Student: The target is a nuclear transport factor 2 family protein from Mumia, possibly one domain of it: MTQSTATSYDTLLSDYLAFWNETDADLRATIAERTFAPGVTYVDPQAEVSGREALSELVGAVHQQLPGARFSPGDLVDGHHDVLRFTWNLGPEGAPDTIVGADVALLTPEGRMSHIVGFIDRAPRA

The starting binder is a nanobody: QVQLVETGGGLVQPGGSLRLSCTASGFTIKFLNATWYRQAPGKQRELVAVIRSKDNSTNYTDSVRGRFTISRDNTKNMVYLQMNSLKPEDTAVYYCNVGFQESWGQGTQVTVSS

Structure prediction before any mutation:
């Protein structure tokens, strides 16, 4: 584990959120190459996918369902060894924390996310 | 336009069957889990059945296990609920949920009465 430049955790979180916020599939694929292992797995309460392409398609589907919503960092970022956990918000301008969640990511030795497990902590389900 | 539309409800006698459909428009369901919920008058909305996108594995609330079957057709962008051996306590409005849906649709009314 390294702490010298925030390259392990802060940069990864920034790239992860940039990936989730990118609505252009070609630009999103470029972000995916620097962020995820080729065989990345992702699971949350609503979706399970494997591979960079499937994960990018999932992101596209989320933006179709929630047009105008954007991900932003929550209050928690924590890591040790090759494990990173963090919270995030998702919502439109004016209500950025409409959905709140938390992810845990396992990292490769090269610092890319290889396994991501997510939870939804709060969502508007009237 | 992003929509989920539930259809297939109706009036049926106890022991009868109905098949509910949920049609998704404006997004693909391929990578998303799908869930049926129901809400009876004066009660909270409750989970009925879930089907996972990864392997189509299913789970059911105890009161419908063995009687209801959830399924999906990703090429038609649809989710189904086959309801057999219907009982009066199954009377409710049934709602479909797929992915990160923020609001409920109108649902489809199922009424089981003699």
């Amino acid at each position: 584990m390294t702490q010298s430049t925030a390259t392990s955790y802060d940069t990864l979180l920034s790239d992860y959120l940039a990936f989730w916020n990118e609505t252009d599939a070609d630009l999103r694929a470029t972000i995916a190459e620097r962020t995820f292992a080729p065989g990345v797995t992702y699971v949350d309460p609503q979706a399970e996918v494997s591979g960079r392409e499937a994960l990018s398609e999932l992101v596209g589907a989320v933006h179709q369902q929630l047009p105008g919503a954007r991900f932003s960092p929550g209050d928690l970022v924590d890591g040790h060894h090759d494990v990173l956990r963090f919270t995030w918000n998702l919502g439109p301008e004016g209500a950025p924390d409409t959905i709140v969640g938390a992810d845990v990511a396992l990292l490769t030795p090269e610092g890319r996310m290889s396994h991501i497990v997510g939870f939804i902590d709060r969502a508007p389900r009237a | 336009q992003v929509q989920l539309v539930e259809t297939g409800g109706g009036l049926v006698q106890p022991g009868g069957s109905l098949r509910l459909s949920c049609t998704a428009s404006g997004f693909t369901i391929k990578f998303l889990n799908a869930t049926w919920y129901r809400q009876a008058p004066g009660k909270q909305r409750e989970l009925v059945a879930v089907i996972r996108s990864k392997d189509n594995s299913t789970n059911y609330t105890d009161s419908v296990r063995g009687r209801f079957t959830i399924s999906r057709d990703n090429t038609k962008n649809m989710v189904y609920l086959q309801m057999n051996s219907l009982k009066p306590e199954d009377t409710a409005v049934y709602y479909c949920n797929v992915g990160f849906q923020e609001s409920w649709g109108q649902g489809t009314q199922v009424t089981v009465s003699s």

Where do they meet?

Tutor: The site includes the target's helical residues E57, L58, A61, V62, Q64 and Q65, strand residues D44 and A47 to V49, and loop residues P45, Q46, L66 and P124. Numbering runs sequentially along each chain, without an antibody scheme. All structures and binding effects here are computed, not measured. Each variant is compared with the baseline, the best design so far.

Student: In the binder's CDR3, G99 lightly brushes target Q46 and Q65. What does G to E at position 99 do?

Tutor: Predicted affinity falls. The variant has no reliable pose, so the cause is uncertain, but glutamate may need more room than glycine leaves.

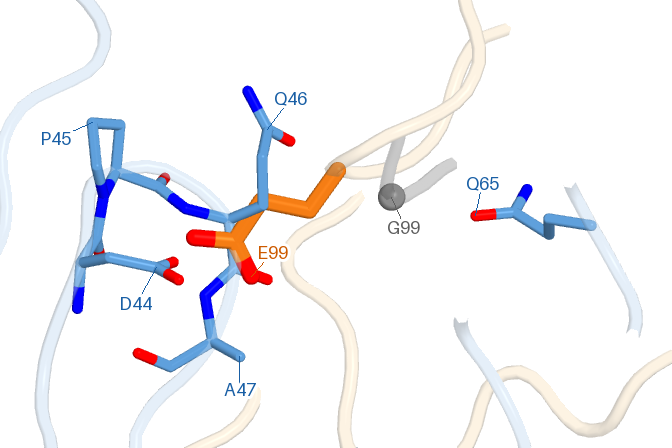
G to E at position 99, overlaid on the earlier pose, with the old residue gray, the new orange, and target D44, P45, Q46, A47 and Q65 blue. Only one of the repeated predictions is pictured each time, with dashes for its possible hydrogen bonds; the text counts only contacts that most of the models share.

Student: And the opposite charge, G to K at position 99?

Tutor: It also scores below the baseline and cannot be placed reliably. That argues against the sign of the charge being the problem.

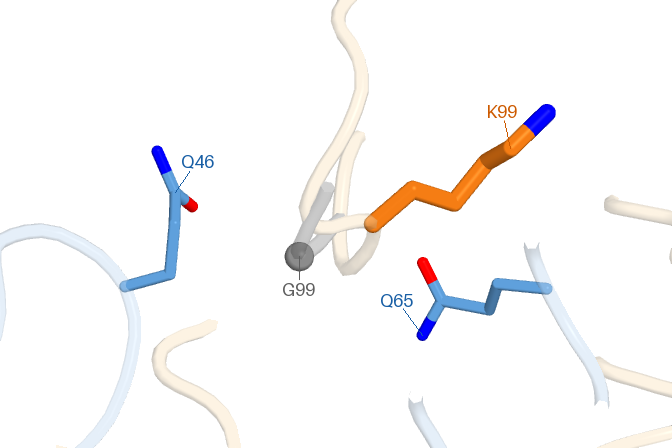
G to K at position 99, with target Q46 and Q65.

Student: What about an uncharged ring, G to Y at position 99?

Tutor: This variant is predicted to bind worse, again without a dependable pose. Space or backbone flexibility may be what matters, and glycine stays.

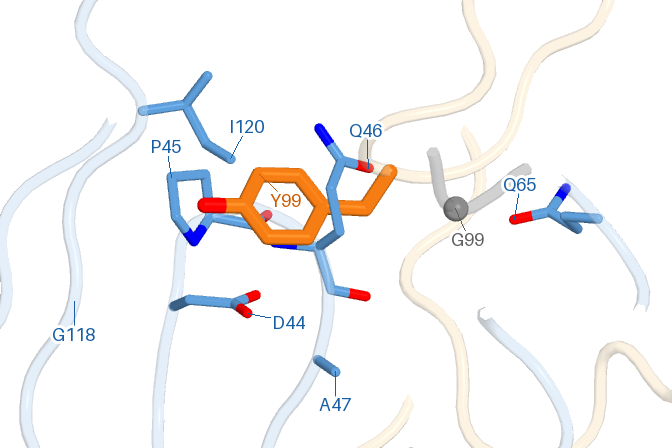
G to Y at position 99, overlaid on the earlier pose, near target D44, Q46, Q65 and I120.

Student: Next come L to F at position 32, R to S at position 52 and K to L at position 54. In CDR1, L32 grazes target Q46, A47, L58 and Q65. In CDR2, R52 forms a salt bridge with target E48, and K54 rests against it.

Tutor: Predicted affinity is about unchanged, so none is kept. F32 lies against target A47, L58, A61 and V62, while S52 hydrogen-bonds to E48 and L54 touches it. Binder E102 loses target L66. Gains and losses may cancel, but the substitutions cannot be judged separately.

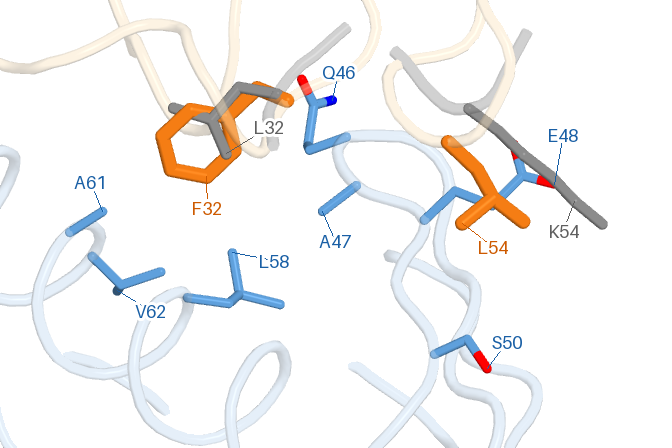
L to F at position 32 and K to L at position 54, with target A47, E48, L58, A61 and V62.

Student: What if that loosely fitting leucine changes alone, L to Y at position 32?

Tutor: Predicted affinity rises, and this becomes the baseline. Y32 fits against target Q46, L58, A61 and V62, and hydrogen-bonds to Q65 and the V62 backbone. Binder F100 gains target I99, while E102 loses L66. The ring probably fills space that leucine left open, with the hydroxyl adding polar contacts.

Student: So the ring lies against the target's helix?

Tutor: Yes, where L58, A61 and V62 offer a nonpolar surface.

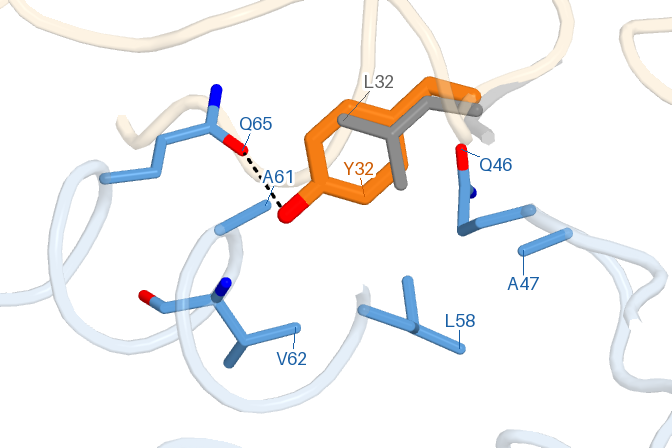
L to Y at position 32, with target Q46, L58, A61, V62 and Q65.

Student: In CDR3, F100 contacts target Q46, V62, L66, I99 and I120, and its backbone hydrogen-bonds to Q65. How does F to Y at position 100 fare?

Tutor: It is predicted to strengthen binding and is carried forward. Y100 keeps Q46, V62 and the backbone bond, and now touches and hydrogen-bonds to target D44. Binder N97 and Q101 also gain hydrogen bonds to target R125. A carboxylate is a good partner for the added hydroxyl, which plausibly explains the gain.

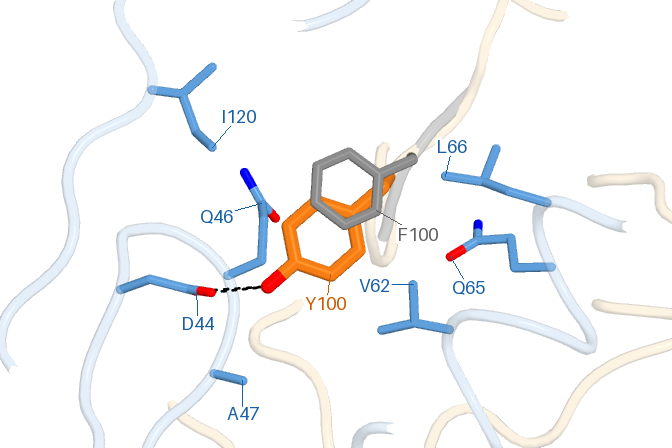
F to Y at position 100, with target D44, Q46, V62, Q65, L66 and I120.

Student: Now take V to A at position 98, Y to F at position 100 and E to D at position 102. In the baseline, the V98 backbone bonds to target Q65, Y100 bonds to D44, and E102 touches L66.

Tutor: Predicted affinity is far lower, and no trustworthy pose emerges. Removing the hydroxyl probably reverses the previous gain, but shortening the other CDR3 side chains may contribute too.

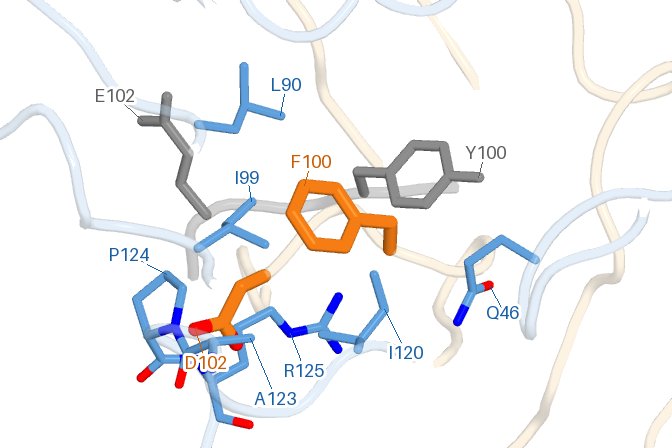
Y to F at position 100 and E to D at position 102, overlaid on the earlier pose, near target Q46, I99, I120, P124 and R125.

Student: Binder Y32 now rests on target L58 and hydrogen-bonds to Q65 and the A61 backbone. What about Y to A at position 32?

Tutor: The variant scores far below the baseline and has no reliable placement. A methyl group is probably too small to cover the helical surface that the ring reaches.

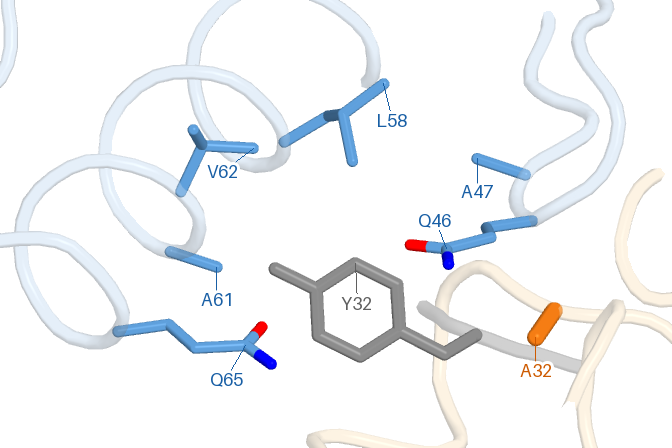
Y to A at position 32, with target L58, A61, V62 and Q65.

Student: Back at the glycine beside target Q46 and Q65, what does G to T at position 99 do?

Tutor: Predicted affinity falls sharply, with the pose uncertain. Even this modest side chain is disfavored, consistent with a tight space or a backbone shape that needs glycine.

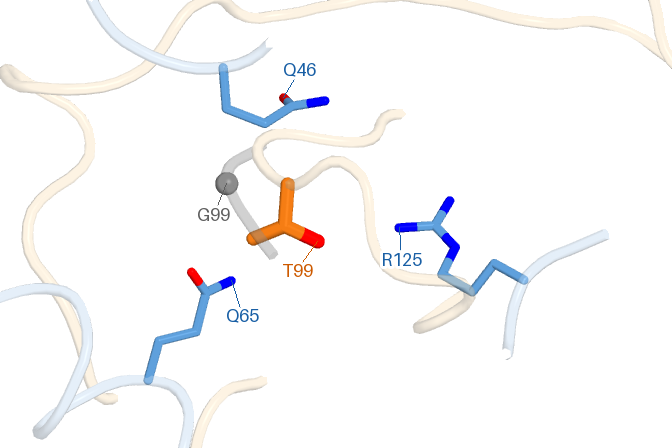
G to T at position 99, overlaid on the earlier pose, near target Q46, Q65 and R125.

Student: In CDR2, S53 only skims target E48. What happens with S to Y at position 53?

Tutor: It is predicted to bind much worse. The bulky ring might disturb the loop, but there is no dependable pose to show that.

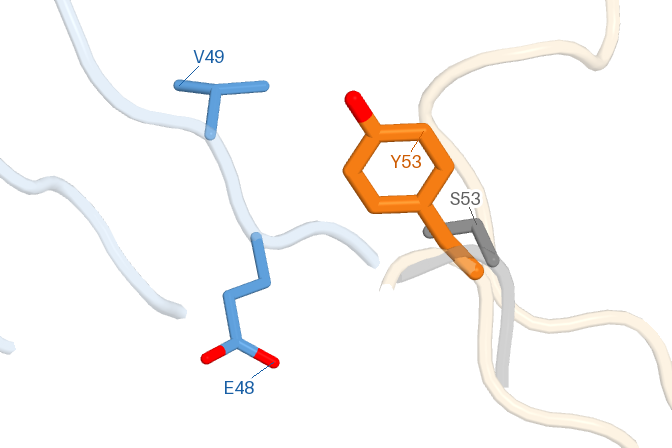
S to Y at position 53, with target E48 and V49.

Student: In CDR1, F27 lies against target Q64 and Q65. How about F to S at position 27?

Tutor: This is predicted to weaken binding greatly. S27 hardly reaches target A61 and Q64. Binder K30 gains a salt bridge to target E57, but K54 loses one to E48, and N97 lets go of R125. The ring may help seat the whole binder.

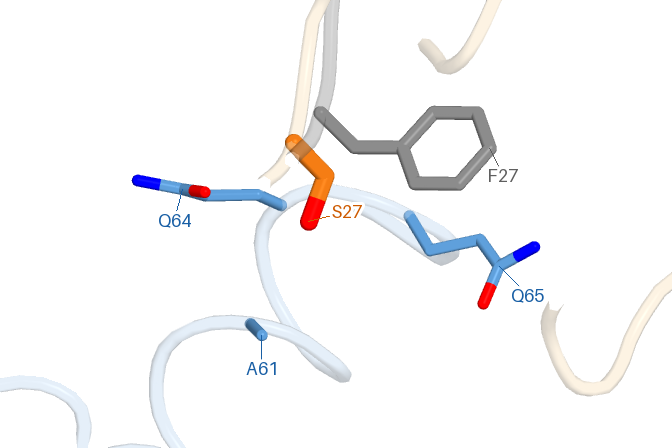
F to S at position 27, with target A61, Q64 and Q65.

Student: Binder R52 has its salt bridge to target E48. What follows from R to H at position 52?

Tutor: The variant scores about level with the baseline, so arginine stays. H52 makes no lasting target contact, suggesting that this salt bridge contributes little.

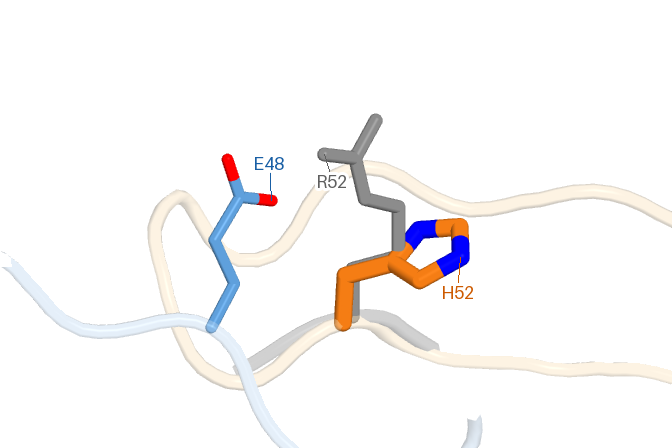
R to H at position 52, with target E48.

Student: In CDR3, E102 leans on target L66. What does E to L at position 102 do?

Tutor: Predicted affinity is higher, giving a new baseline. L102 nestles against target L66, I99 and P124, and binder N97 gains a hydrogen bond to target Q46. That nonpolar patch probably suits leucine better than a carboxylate, which is costly to remove from water.

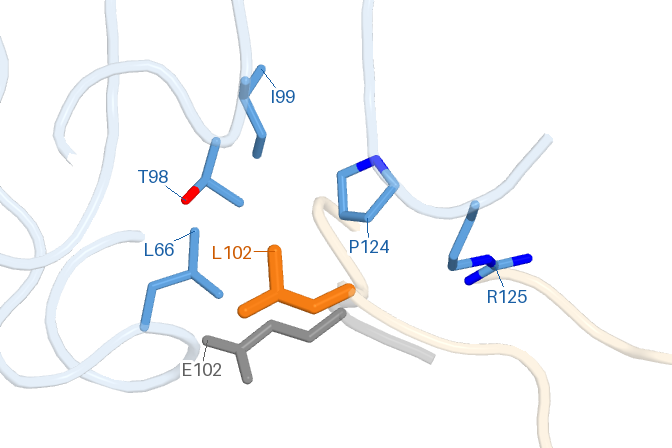
E to L at position 102, with target L66, I99 and P124.

Student: Binder K54 rests against target E48. And K to H at position 54?

Tutor: Predicted binding is essentially the same, and lysine stays. H54 also touches E48, so a full positive charge seems unnecessary here.

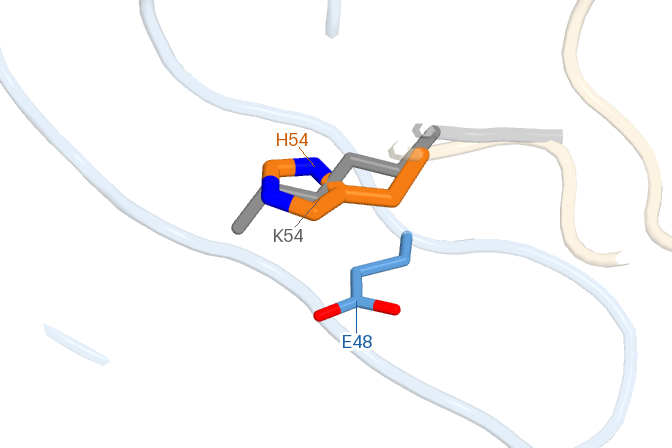
K to H at position 54, with target E48.

Student: Binder S53 still just grazes target E48. How does S to Y at position 53 fare on this baseline?

Tutor: It scores far below it. Y53 does contact E48, but binder Y32 trades target A61 for Q46, and N97 and Q101 stop resting against target R125. The ring may gain its contact by shifting the rest of the interface.

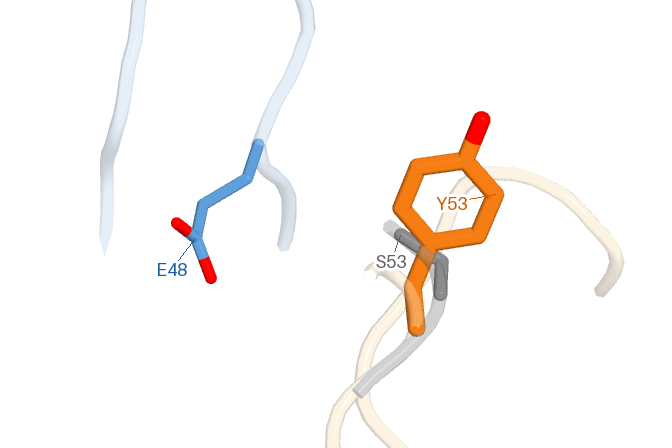
S to Y at position 53, with target E48.

Student: Consider F to Y at position 31, Y to F at position 32 and R to Q at position 52. Binder F31 touches target E57 and A61, Y32 has contacts and hydrogen bonds along the helix from L58 to Q65, and R52 now only brushes E48.

Tutor: The variant is predicted to bind better, and all three substitutions are kept. Y31 lies against target V49, A54, E57 and L58 and hydrogen-bonds to E57. F32 keeps L58, A61 and V62 without the hydrogen bonds, and Q52 has no persistent contact. Binder Y100 gains target I120, while N97 loses its bond to Q46. Y31 is a plausible contributor, but no variant isolates it.

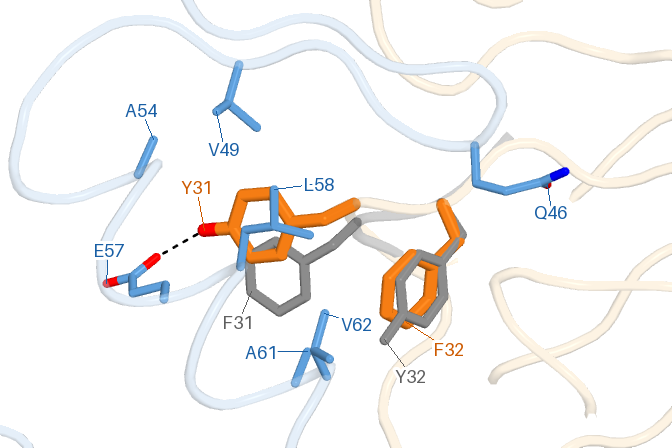
F to Y at position 31 and Y to F at position 32, with target V49, A54, E57, L58, A61 and V62.

Student: What about Y to N at position 31, L to G at position 102 and S to N at position 103? Y31 has those contacts, L102 covers target L66, I99 and P124, and S103 skims R125.

Tutor: Predicted affinity falls steeply. N31 touches only target A61, G102 scarcely reaches P124 and A126, and N103 has no stable contact. Binder Q101 gains contact with target Q65. Stripping large side chains from both patches probably outweighs that gain, though each substitution's share is unknown.

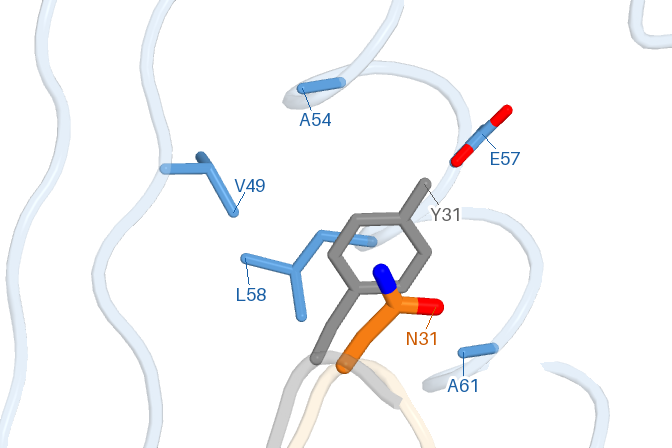
Y to N at position 31, with target V49, A54, E57, L58 and A61.

Student: Binder Y100 bonds to target D44 and sits against Q46, V62 and I120. What does Y to N at position 100 do?

Tutor: It is predicted to weaken binding. N100 keeps the backbone bond to target Q65 and touches L66, but loses the ring's contacts. Asparagine is polar, yet apparently too short to reach D44.

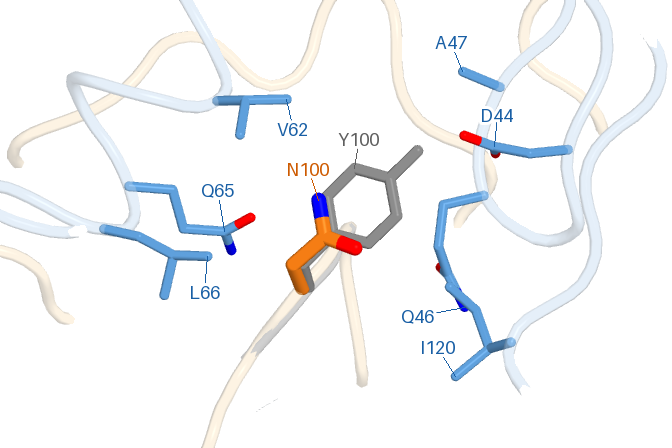
Y to N at position 100, with target D44, Q46, V62, Q65, L66 and I120.

Student: Binder F27 still lies against target Q64 and Q65. How about F to L at position 27?

Tutor: Predicted affinity is much lower. L27 contacts target A61 and Q65. Binder V2 gains target Q64 and Q101 bonds to Q65, while Y31 loses L58. Since serine is disfavored too, the broad, flat ring seems to matter beyond being nonpolar.

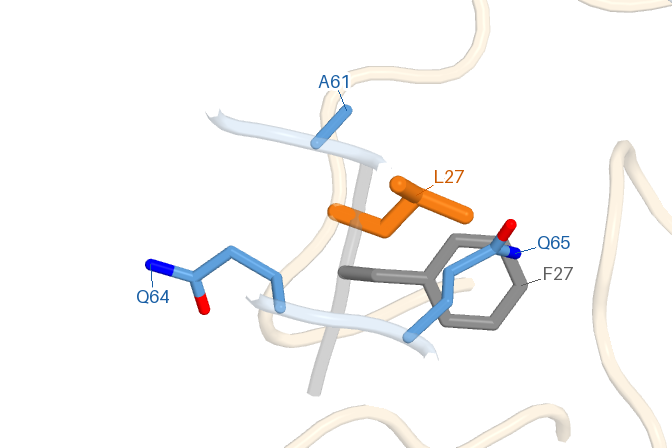
F to L at position 27, with target A61, Q64 and Q65.

Student: Which design is best overall?

Tutor: The one carrying Y31, F32, Q52, Y100 and L102: QVQLVETGGGLVQPGGSLRLSCTASGFTIKYFNATWYRQAPGKQRELVAVIQSKDNSTNYTDSVRGRFTISRDNTKNMVYLQMNSLKPEDTAVYYCNVGYQLSWGQGTQVTVSS

It is predicted to bind far better than the start, with a confidently modelled interface.

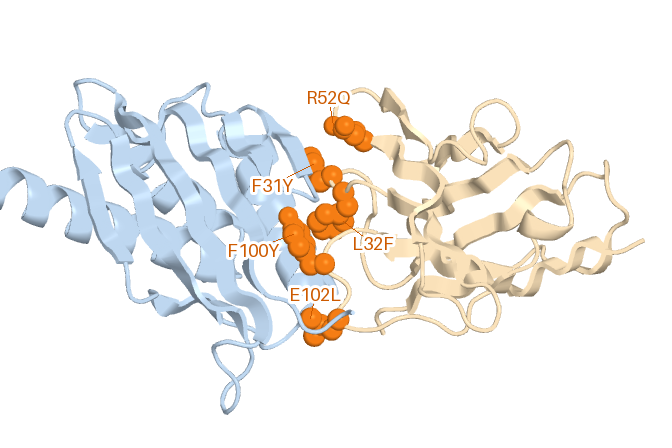
The final complex, with the target pale blue, the binder pale orange and side chains that differ from the start as orange spheres.

Student: What does this target want from a binder?

Tutor: The predictions favor aromatic CDR1 residues along the target's helix: phenylalanine at 27 against Q64 and Q65, a ring at 31 near E57, tyrosine in the best design, and tyrosine or phenylalanine at 32 over L58, A61 and V62. In CDR3 they favor glycine at 99, tyrosine at 100 to reach target D44, and leucine at 102 for L66, I99 and P124. Hydrogen bonds from binder N33 to target P45 and Q46, and from CDR3 to Q65 and R125, complete the modelled interface.

Positive charge at binder positions 52 and 54 appears to matter little. The predictions argue against adding a side chain at 99, putting a bulky ring at 53, or replacing the rings at 27, 32 and 100 with smaller, nonaromatic residues.